# Reading a Binding Interface on a Beta/Gamma Crystallin, One Residue at a Time

The target is a beta/gamma crystallin from Bacteroidota, and the binder is a 65-residue minibinder.

Target sequence: MKLTIPLLTLLLLITTNSFSQTIADLKLKPKEIPKGGYMVSDGNICITPQACNFYNDIETYSNIVGTVKSKAIQSFKSKADRGSIMYFEFDHVFKGDRFLQGLLWGKAGEPTAEHPEEYLAKGKFLIIWSLQADSPLKEKSETKVETLLQ
Starting binder sequence: GREAEFTLKPFRNKKGKRIGVLIIVTDVDDPEDKDYMLVEQPDLKEMSEEELEQEGEDFVEEFLQ

The predicted pose of the binder on its target:
């Protein structure tokens, strides 16, 4: 047997396992939400208005960041924490880092207490965490996203 | 060698309110090879014309790396 598996079948298995990430794969499932009394919010909750404006009015930015294929937002609130995780899938490798840094952080060029949003751009995906830096929600989501988009 | 230029363009939100200025850097020989940075209105108000020009020049240098 040991080498009787057809080479084509093995190649197909390798290619089907390569990648096929979607926003649905990146979102937190109910069982992945940290303990702490989090409730899902229907309204978009952002630490800064710039983050929500970018998400809500993404078409205004299309000449700069390119065309968004799809987007989703998960907003959460607890007694100690609140905010959103924003997911974007573009039809191209994201190249809007410099613009986004100015939008989120202004002249500081990095997160601050007043503008704590962070982002990850990997291939076609952009994730923005409009959450405090020490948020358990951010930590859980960031770990999941980094693992899946390796 | 490779050269680039920058231009400044008002940036407006969906409602038409000016929220800052774009610094747009473009390769002189390839108009599709470009990049953008945003200077938001509050920061812009605290900058001289010379400082904004310097930001544009710095962005060109960054782009050409």

The structures described here are computed models, and each change in binding was predicted, not measured.

The site on the target is mostly helical. Its hydrophobic part is formed by Tyr61, Ile64, Phe99 and Leu103. Beside it sits the positively charged Arg98, with Lys95 and Lys107 in nearby loops. At another edge, Asp57 and Glu59 add negative charge.

The starting binder covered this surface with three strands and two helices. Its Phe11, Leu22, Tyr36 and Leu38 met the hydrophobic patch. Its Met37, Phe59 and Glu62 gathered around Arg98, while Lys14 faced the acidic edge and Asp43 reached Lys107.

Each variant below carried one change and was compared with the best design so far.

## The third strand, from Arg98 to Leu103

The first variant changed the binder's aspartate 35 to isoleucine, and it was predicted to destabilize the complex strongly. Aspartate 35 had made only slight contact with the target's Lys95 and Arg98. With isoleucine, the modelling gave no reliable placement of the binder. A likely reason is the loss of a polar side chain beside two positively charged residues. The starting design remained the one to beat.

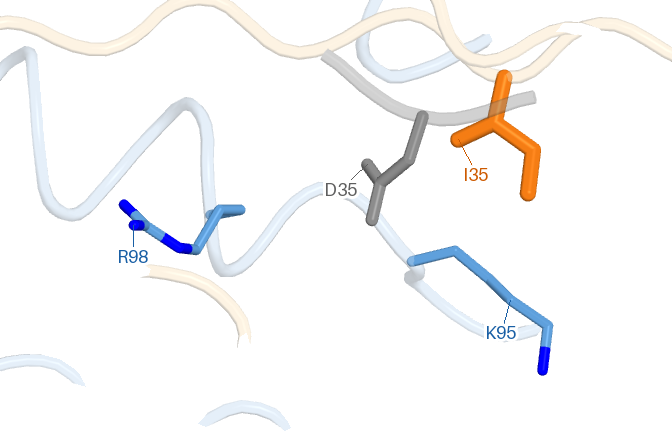
Aspartate 35 to isoleucine near the target's Lys95 and Arg98, laid onto the earlier design's pose, with the old side chain gray, the new one orange and the target's residues blue. Dashes in these pictures mark polar contacts in a single prediction; a bond that most other predictions lack is treated as absent in the text.

Next came glutamate 40 to arginine, which was predicted to stabilize the complex. Glutamate 40 had rested against the target's Leu103. Arginine kept that contact and added Gly102 and Gly106. Its longer side chain probably allowed the wider coverage. This change was carried forward, so arginine 40 became part of the best design so far.

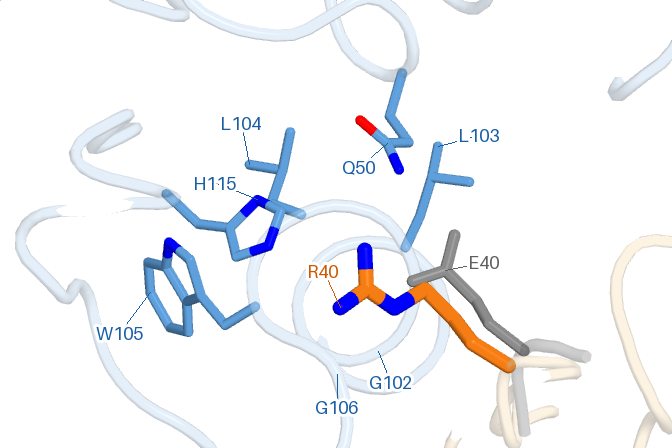
Glutamate 40 to arginine, close to the target's Gly102, Leu103 and Gly106.

## The first strand, over Tyr61 and Phe99

Phenylalanine 11 to tyrosine was expected to reduce affinity. The contact list did not change: both side chains packed against the target's Tyr61, Ile64 and Phe99. The difference between them is one hydroxyl group, and its polarity may be unwelcome in such hydrophobic surroundings. Phenylalanine 11 stayed.

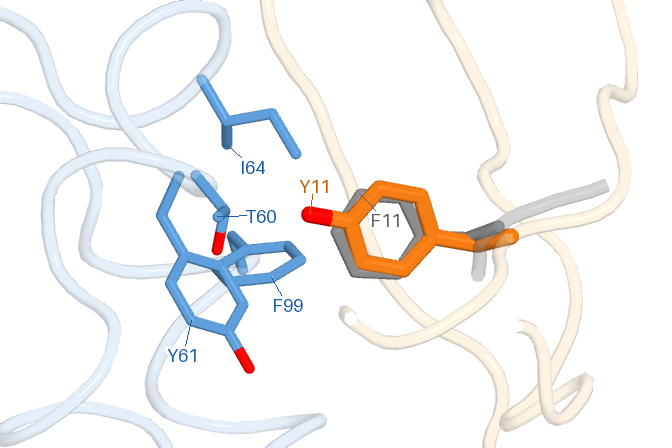
Phenylalanine 11 to tyrosine, among the target's Thr60, Tyr61, Ile64 and Phe99.

One residue along, arginine 12 to asparagine left predicted binding essentially unchanged. Arginine 12 had only grazed the target's Thr60, and asparagine made no lasting contact at all. With so little interaction to lose, a neutral result is unsurprising. The best design so far kept its arginine.

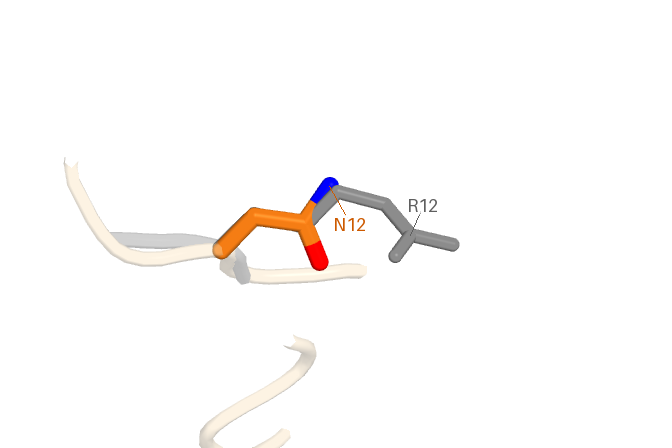
Arginine 12 to asparagine, at a position with no target residue close enough to be drawn.

## The middle of the third strand, at Ile64

For tyrosine 36 to isoleucine, predicted binding was improved. Both residues packed on the target's Ile64, and both kept a hydrogen bond between their own backbone and that of Phe99. In the starting design, the tyrosine side chain had also bonded to the backbone of Asn63, but that contact was already missing from the best design so far. Elsewhere, the binder's Phe11 gained contact with Thr60, and its Asp35 with Arg98. A purely hydrophobic side chain may simply suit Ile64 better than one with a hydroxyl. Isoleucine 36 was carried forward alongside arginine 40.

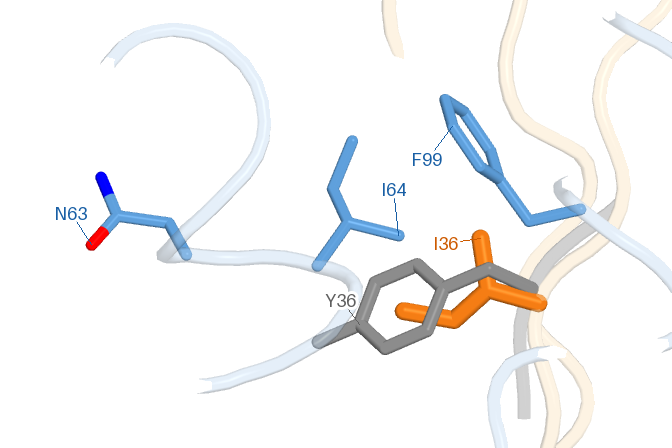
Tyrosine 36 to isoleucine, beside the target's Asn63, Ile64 and Phe99.

The same position was then changed from isoleucine 36 to asparagine, which was expected to hurt binding badly. The model no longer offered a dependable pose, so neither the packing on Ile64 nor the backbone pairing with Phe99 could be counted on. Asparagine is polar, and that probably fits poorly against the target's isoleucine. Isoleucine 36 was retained.

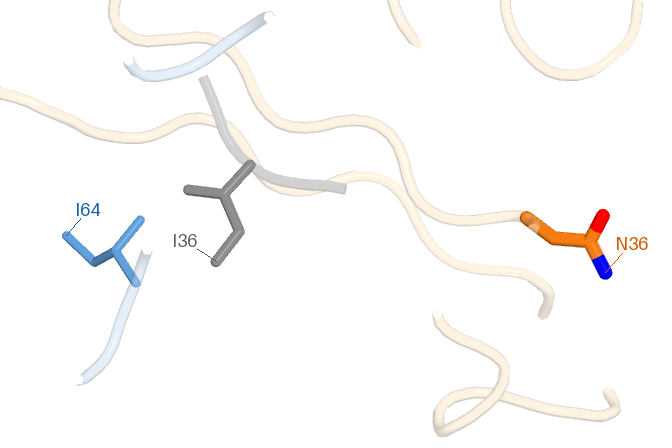
Isoleucine 36 to asparagine near the target's Ile64, laid onto the earlier design's pose.

## The acidic edge and the second helix

In the loop after the first strand, lysine 14 to arginine made no real difference to predicted affinity. Lysine 14 had packed on the target's Asp57 and formed a salt bridge with it. Arginine also packed on Asp57, but its salt bridge was with Glu59. Either way, a positive charge faced an acidic pair, which may be why the swap was neutral. Lysine was kept.

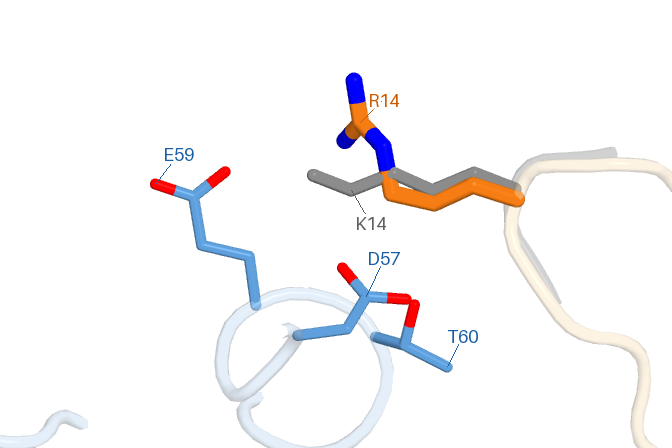
Lysine 14 to arginine, facing the target's Asp57, Glu59 and Thr60.

On the second helix, phenylalanine 59 to glutamate was predicted to destabilize the complex by a large margin. Phenylalanine 59 had packed against the target's Arg98. A glutamate could in principle pair with that positive charge, yet no trustworthy pose emerged. The loss of a large hydrophobic surface is the likeliest explanation. The best design so far was unaltered.

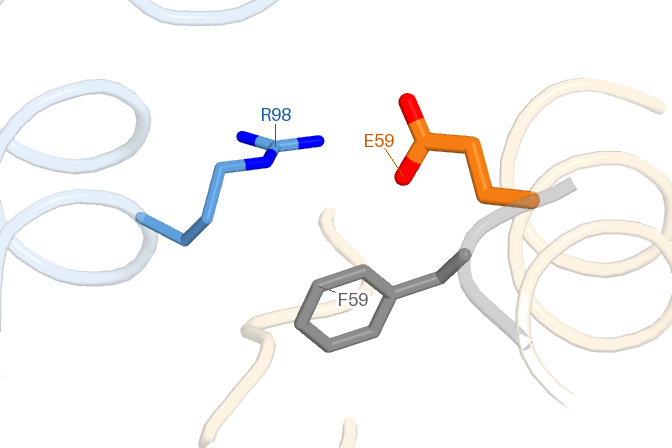
Phenylalanine 59 to glutamate near the target's Arg98, laid onto the earlier design's pose.

## The hydrophobic patch and the Leu103 end

Back on the first strand, phenylalanine 11 to serine was expected to hurt binding. Phenylalanine 11 had covered the target's Thr60, Tyr61, Ile64 and Phe99, whereas serine made only a faint contact with Phe99. The binder's Ile19 picked up Tyr61, but its Asp35 and Glu62 lost their packing on Arg98. Serine is probably too small and too polar to fill the space. Phenylalanine 11 stayed in place.

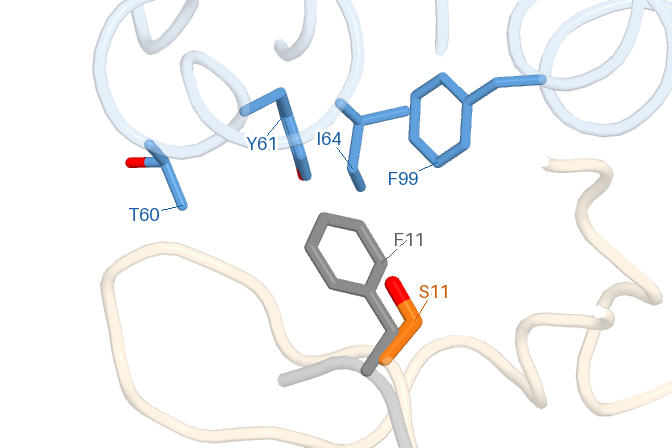
Phenylalanine 11 to serine, near the target's Thr60, Tyr61, Ile64 and Phe99.

With leucine 38 to arginine, predicted binding was sharply reduced. Leucine 38 had nestled against the target's Phe99 and Leu103, two hydrophobic residues. The arginine variant had no pose firm enough to interpret. Putting a charge where leucine had met hydrophobic neighbors is the probable cause. Leucine 38 was kept.

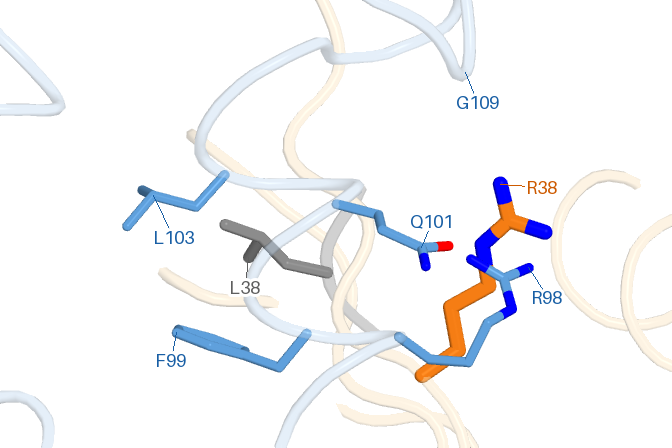
Leucine 38 to arginine near the target's Arg98, Phe99 and Leu103, laid onto the earlier design's pose.

At the end of the same strand, arginine 40 to aspartate was predicted to be strongly destabilizing. The arginine side chain had packed on the target's Leu103 and Gly106 and formed a hydrogen bond to the backbone of Leu103. For aspartate, the model could not place the complex with confidence. Its side chain is much shorter, so it may not reach what arginine reached. The starting design's glutamate, intermediate in length, had at least touched Leu103. Arginine 40 remained.

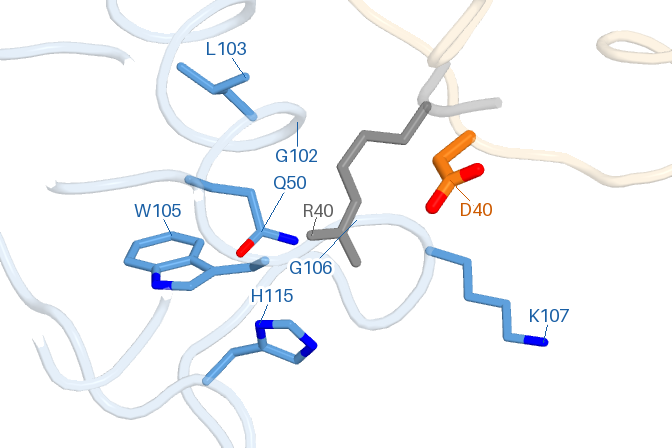
Arginine 40 to aspartate, around the target's Gly102, Leu103, Gly106 and Lys107.

## Around Arg98 and Ile64

Glutamate 62 to alanine was expected to leave affinity about where it was. Glutamate 62, on the second helix, had packed on the target's Arg98 and formed a salt bridge with it. Alanine barely reached that residue. The salt bridge therefore seems to have contributed little to the prediction, although the contacts do not show why. The best design so far kept glutamate.

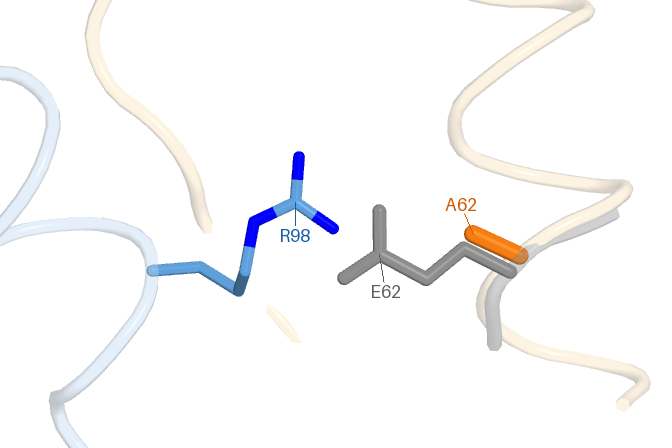
Glutamate 62 to alanine, beside the target's Arg98.

Isoleucine 36 to leucine was predicted to destabilize the complex. These two side chains are equally hydrophobic in character and contain the same atoms in a different arrangement. Leucine kept both the packing on the target's Ile64 and the backbone hydrogen bond with Phe99. The only listed loss was elsewhere, where the binder's Asp35 no longer packed on Arg98. The contacts do not clearly explain the result, though side-chain shape may matter here. Isoleucine stayed.

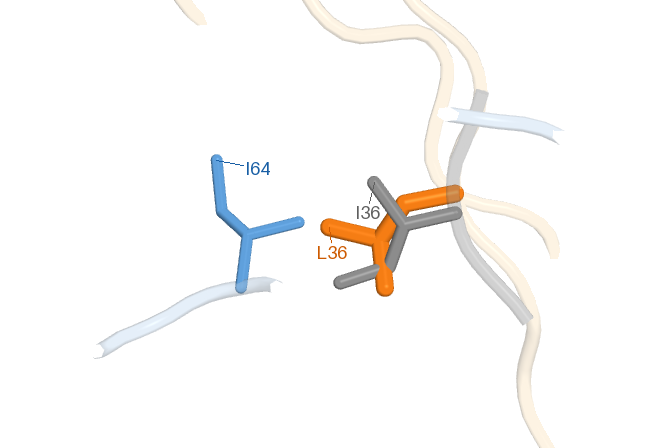
Isoleucine 36 to leucine, against the target's Ile64.

## The second strand

Isoleucine 19 to histidine was expected to reduce affinity. Isoleucine 19 had only brushed the target's Tyr61, and histidine made no steady contact. Nearby, the binder's Lys14 gained packing on Thr60 while its Phe11 lost it. Replacing a hydrophobic side chain with a more polar one may have played a part, but such small shifts explain the drop only partly. Isoleucine 19 was kept.

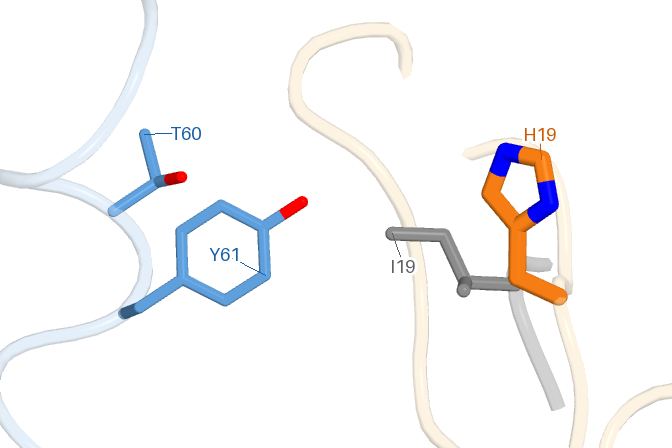
Isoleucine 19 to histidine, near the target's Thr60 and Tyr61.

Further along the strand, leucine 22 to tyrosine was predicted to hurt binding severely. Leucine 22 had packed on both Ile64 and Phe99 of the target, while tyrosine held only Ile64. The binder's Phe11 also lost Thr60. Its Arg40 lost Gly106 but gained a hydrogen bond to the backbone of Gly102. Tyrosine is larger and carries a hydroxyl, so it may not fit where leucine did. Leucine 22 was retained.

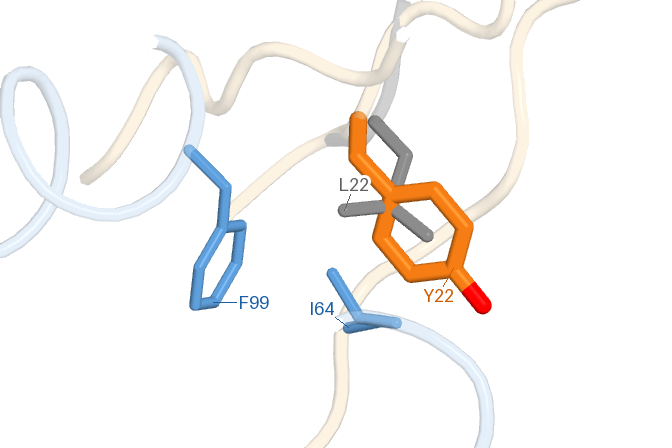
Leucine 22 to tyrosine, between the target's Ile64 and Phe99.

## The third strand beside Arg98

Methionine 37 to serine brought a large predicted loss of affinity. Methionine 37 had packed on the target's Arg98, and serine replaced that packing with a hydrogen bond to the same residue. The new bond evidently did not make up the difference in the prediction, perhaps because serine is so much smaller. Methionine 37 stayed.

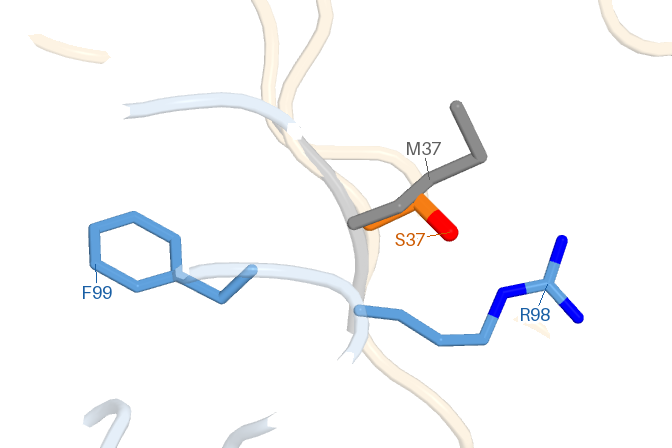
Methionine 37 to serine, near the target's Arg98 and Phe99.

Aspartate 35 to asparagine left predicted binding nearly unchanged. Aspartate 35 had packed on the target's Arg98, and asparagine made only light contact with Arg98 and Lys95. Asparagine has no charge but is still polar, which may be enough at this position. Aspartate was kept.

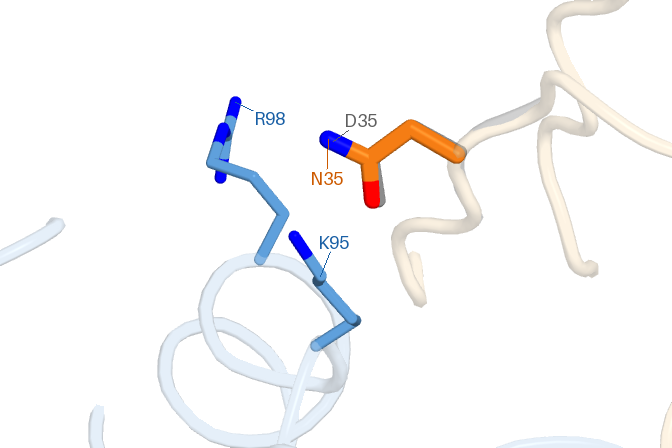
Aspartate 35 to asparagine, close to the target's Lys95 and Arg98.

## The best design

The overall best design carried two changes from the start, glutamate 40 to arginine and tyrosine 36 to isoleucine. It was predicted to bind far better than the starting design, and its modelled interface was confident.

Final binder sequence: GREAEFTLKPFRNKKGKRIGVLIIVTDVDDPEDKDIMLVRQPDLKEMSEEELEQEGEDFVEEFLQ

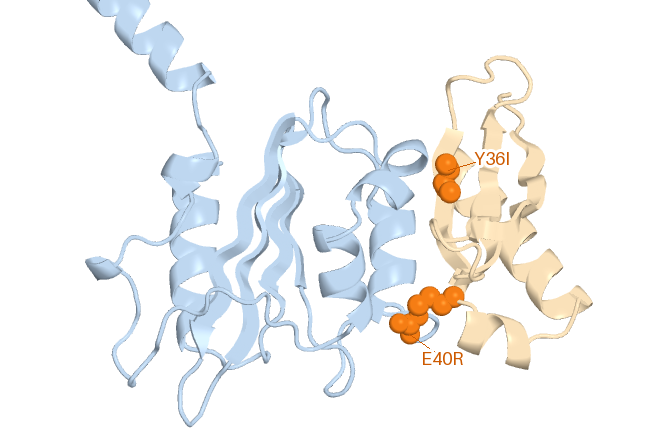
The whole final complex, with the target pale blue, the binder pale orange and the side chains that differ from the start shown as orange spheres.

## What this target wants from a binder

The predictions favor a hydrophobic core on the binder, set against the target's Tyr61, Ile64, Phe99 and Leu103. Phenylalanine suited position 11 better than tyrosine or serine. Leucine was strongly preferred to tyrosine at 22 and to arginine at 38. At 36, isoleucine did better than tyrosine, leucine or asparagine, although the contacts leave its edge over leucine unexplained. Isoleucine at 19 was also favored over histidine, despite touching the target only lightly.

Arg98 looks like a place for bulk more than for charge pairing. Methionine 37 and phenylalanine 59 both packed on it, and replacing them with serine and glutamate was predicted to be very costly. The salt bridge from glutamate 62 could be lost at little predicted cost. Position 35 accepted aspartate or asparagine, but not isoleucine, so a polar residue is the safer choice there.

At position 40, a long side chain that reaches Leu103 and Gly106 was favored: arginine improved on glutamate, and aspartate fell far behind arginine. Position 14 worked equally well with lysine or arginine facing Asp57 and Glu59, though no uncharged residue was tried. Position 12 appears to matter little, judging by its one substitution.

What to avoid, then, is polarity or charge against the hydrophobic patch, small side chains where phenylalanine 11 and methionine 37 sit, and a short acidic residue at position 40. Each of these lessons rests on a few predicted substitutions, and only an experiment could show whether any of the designs binds.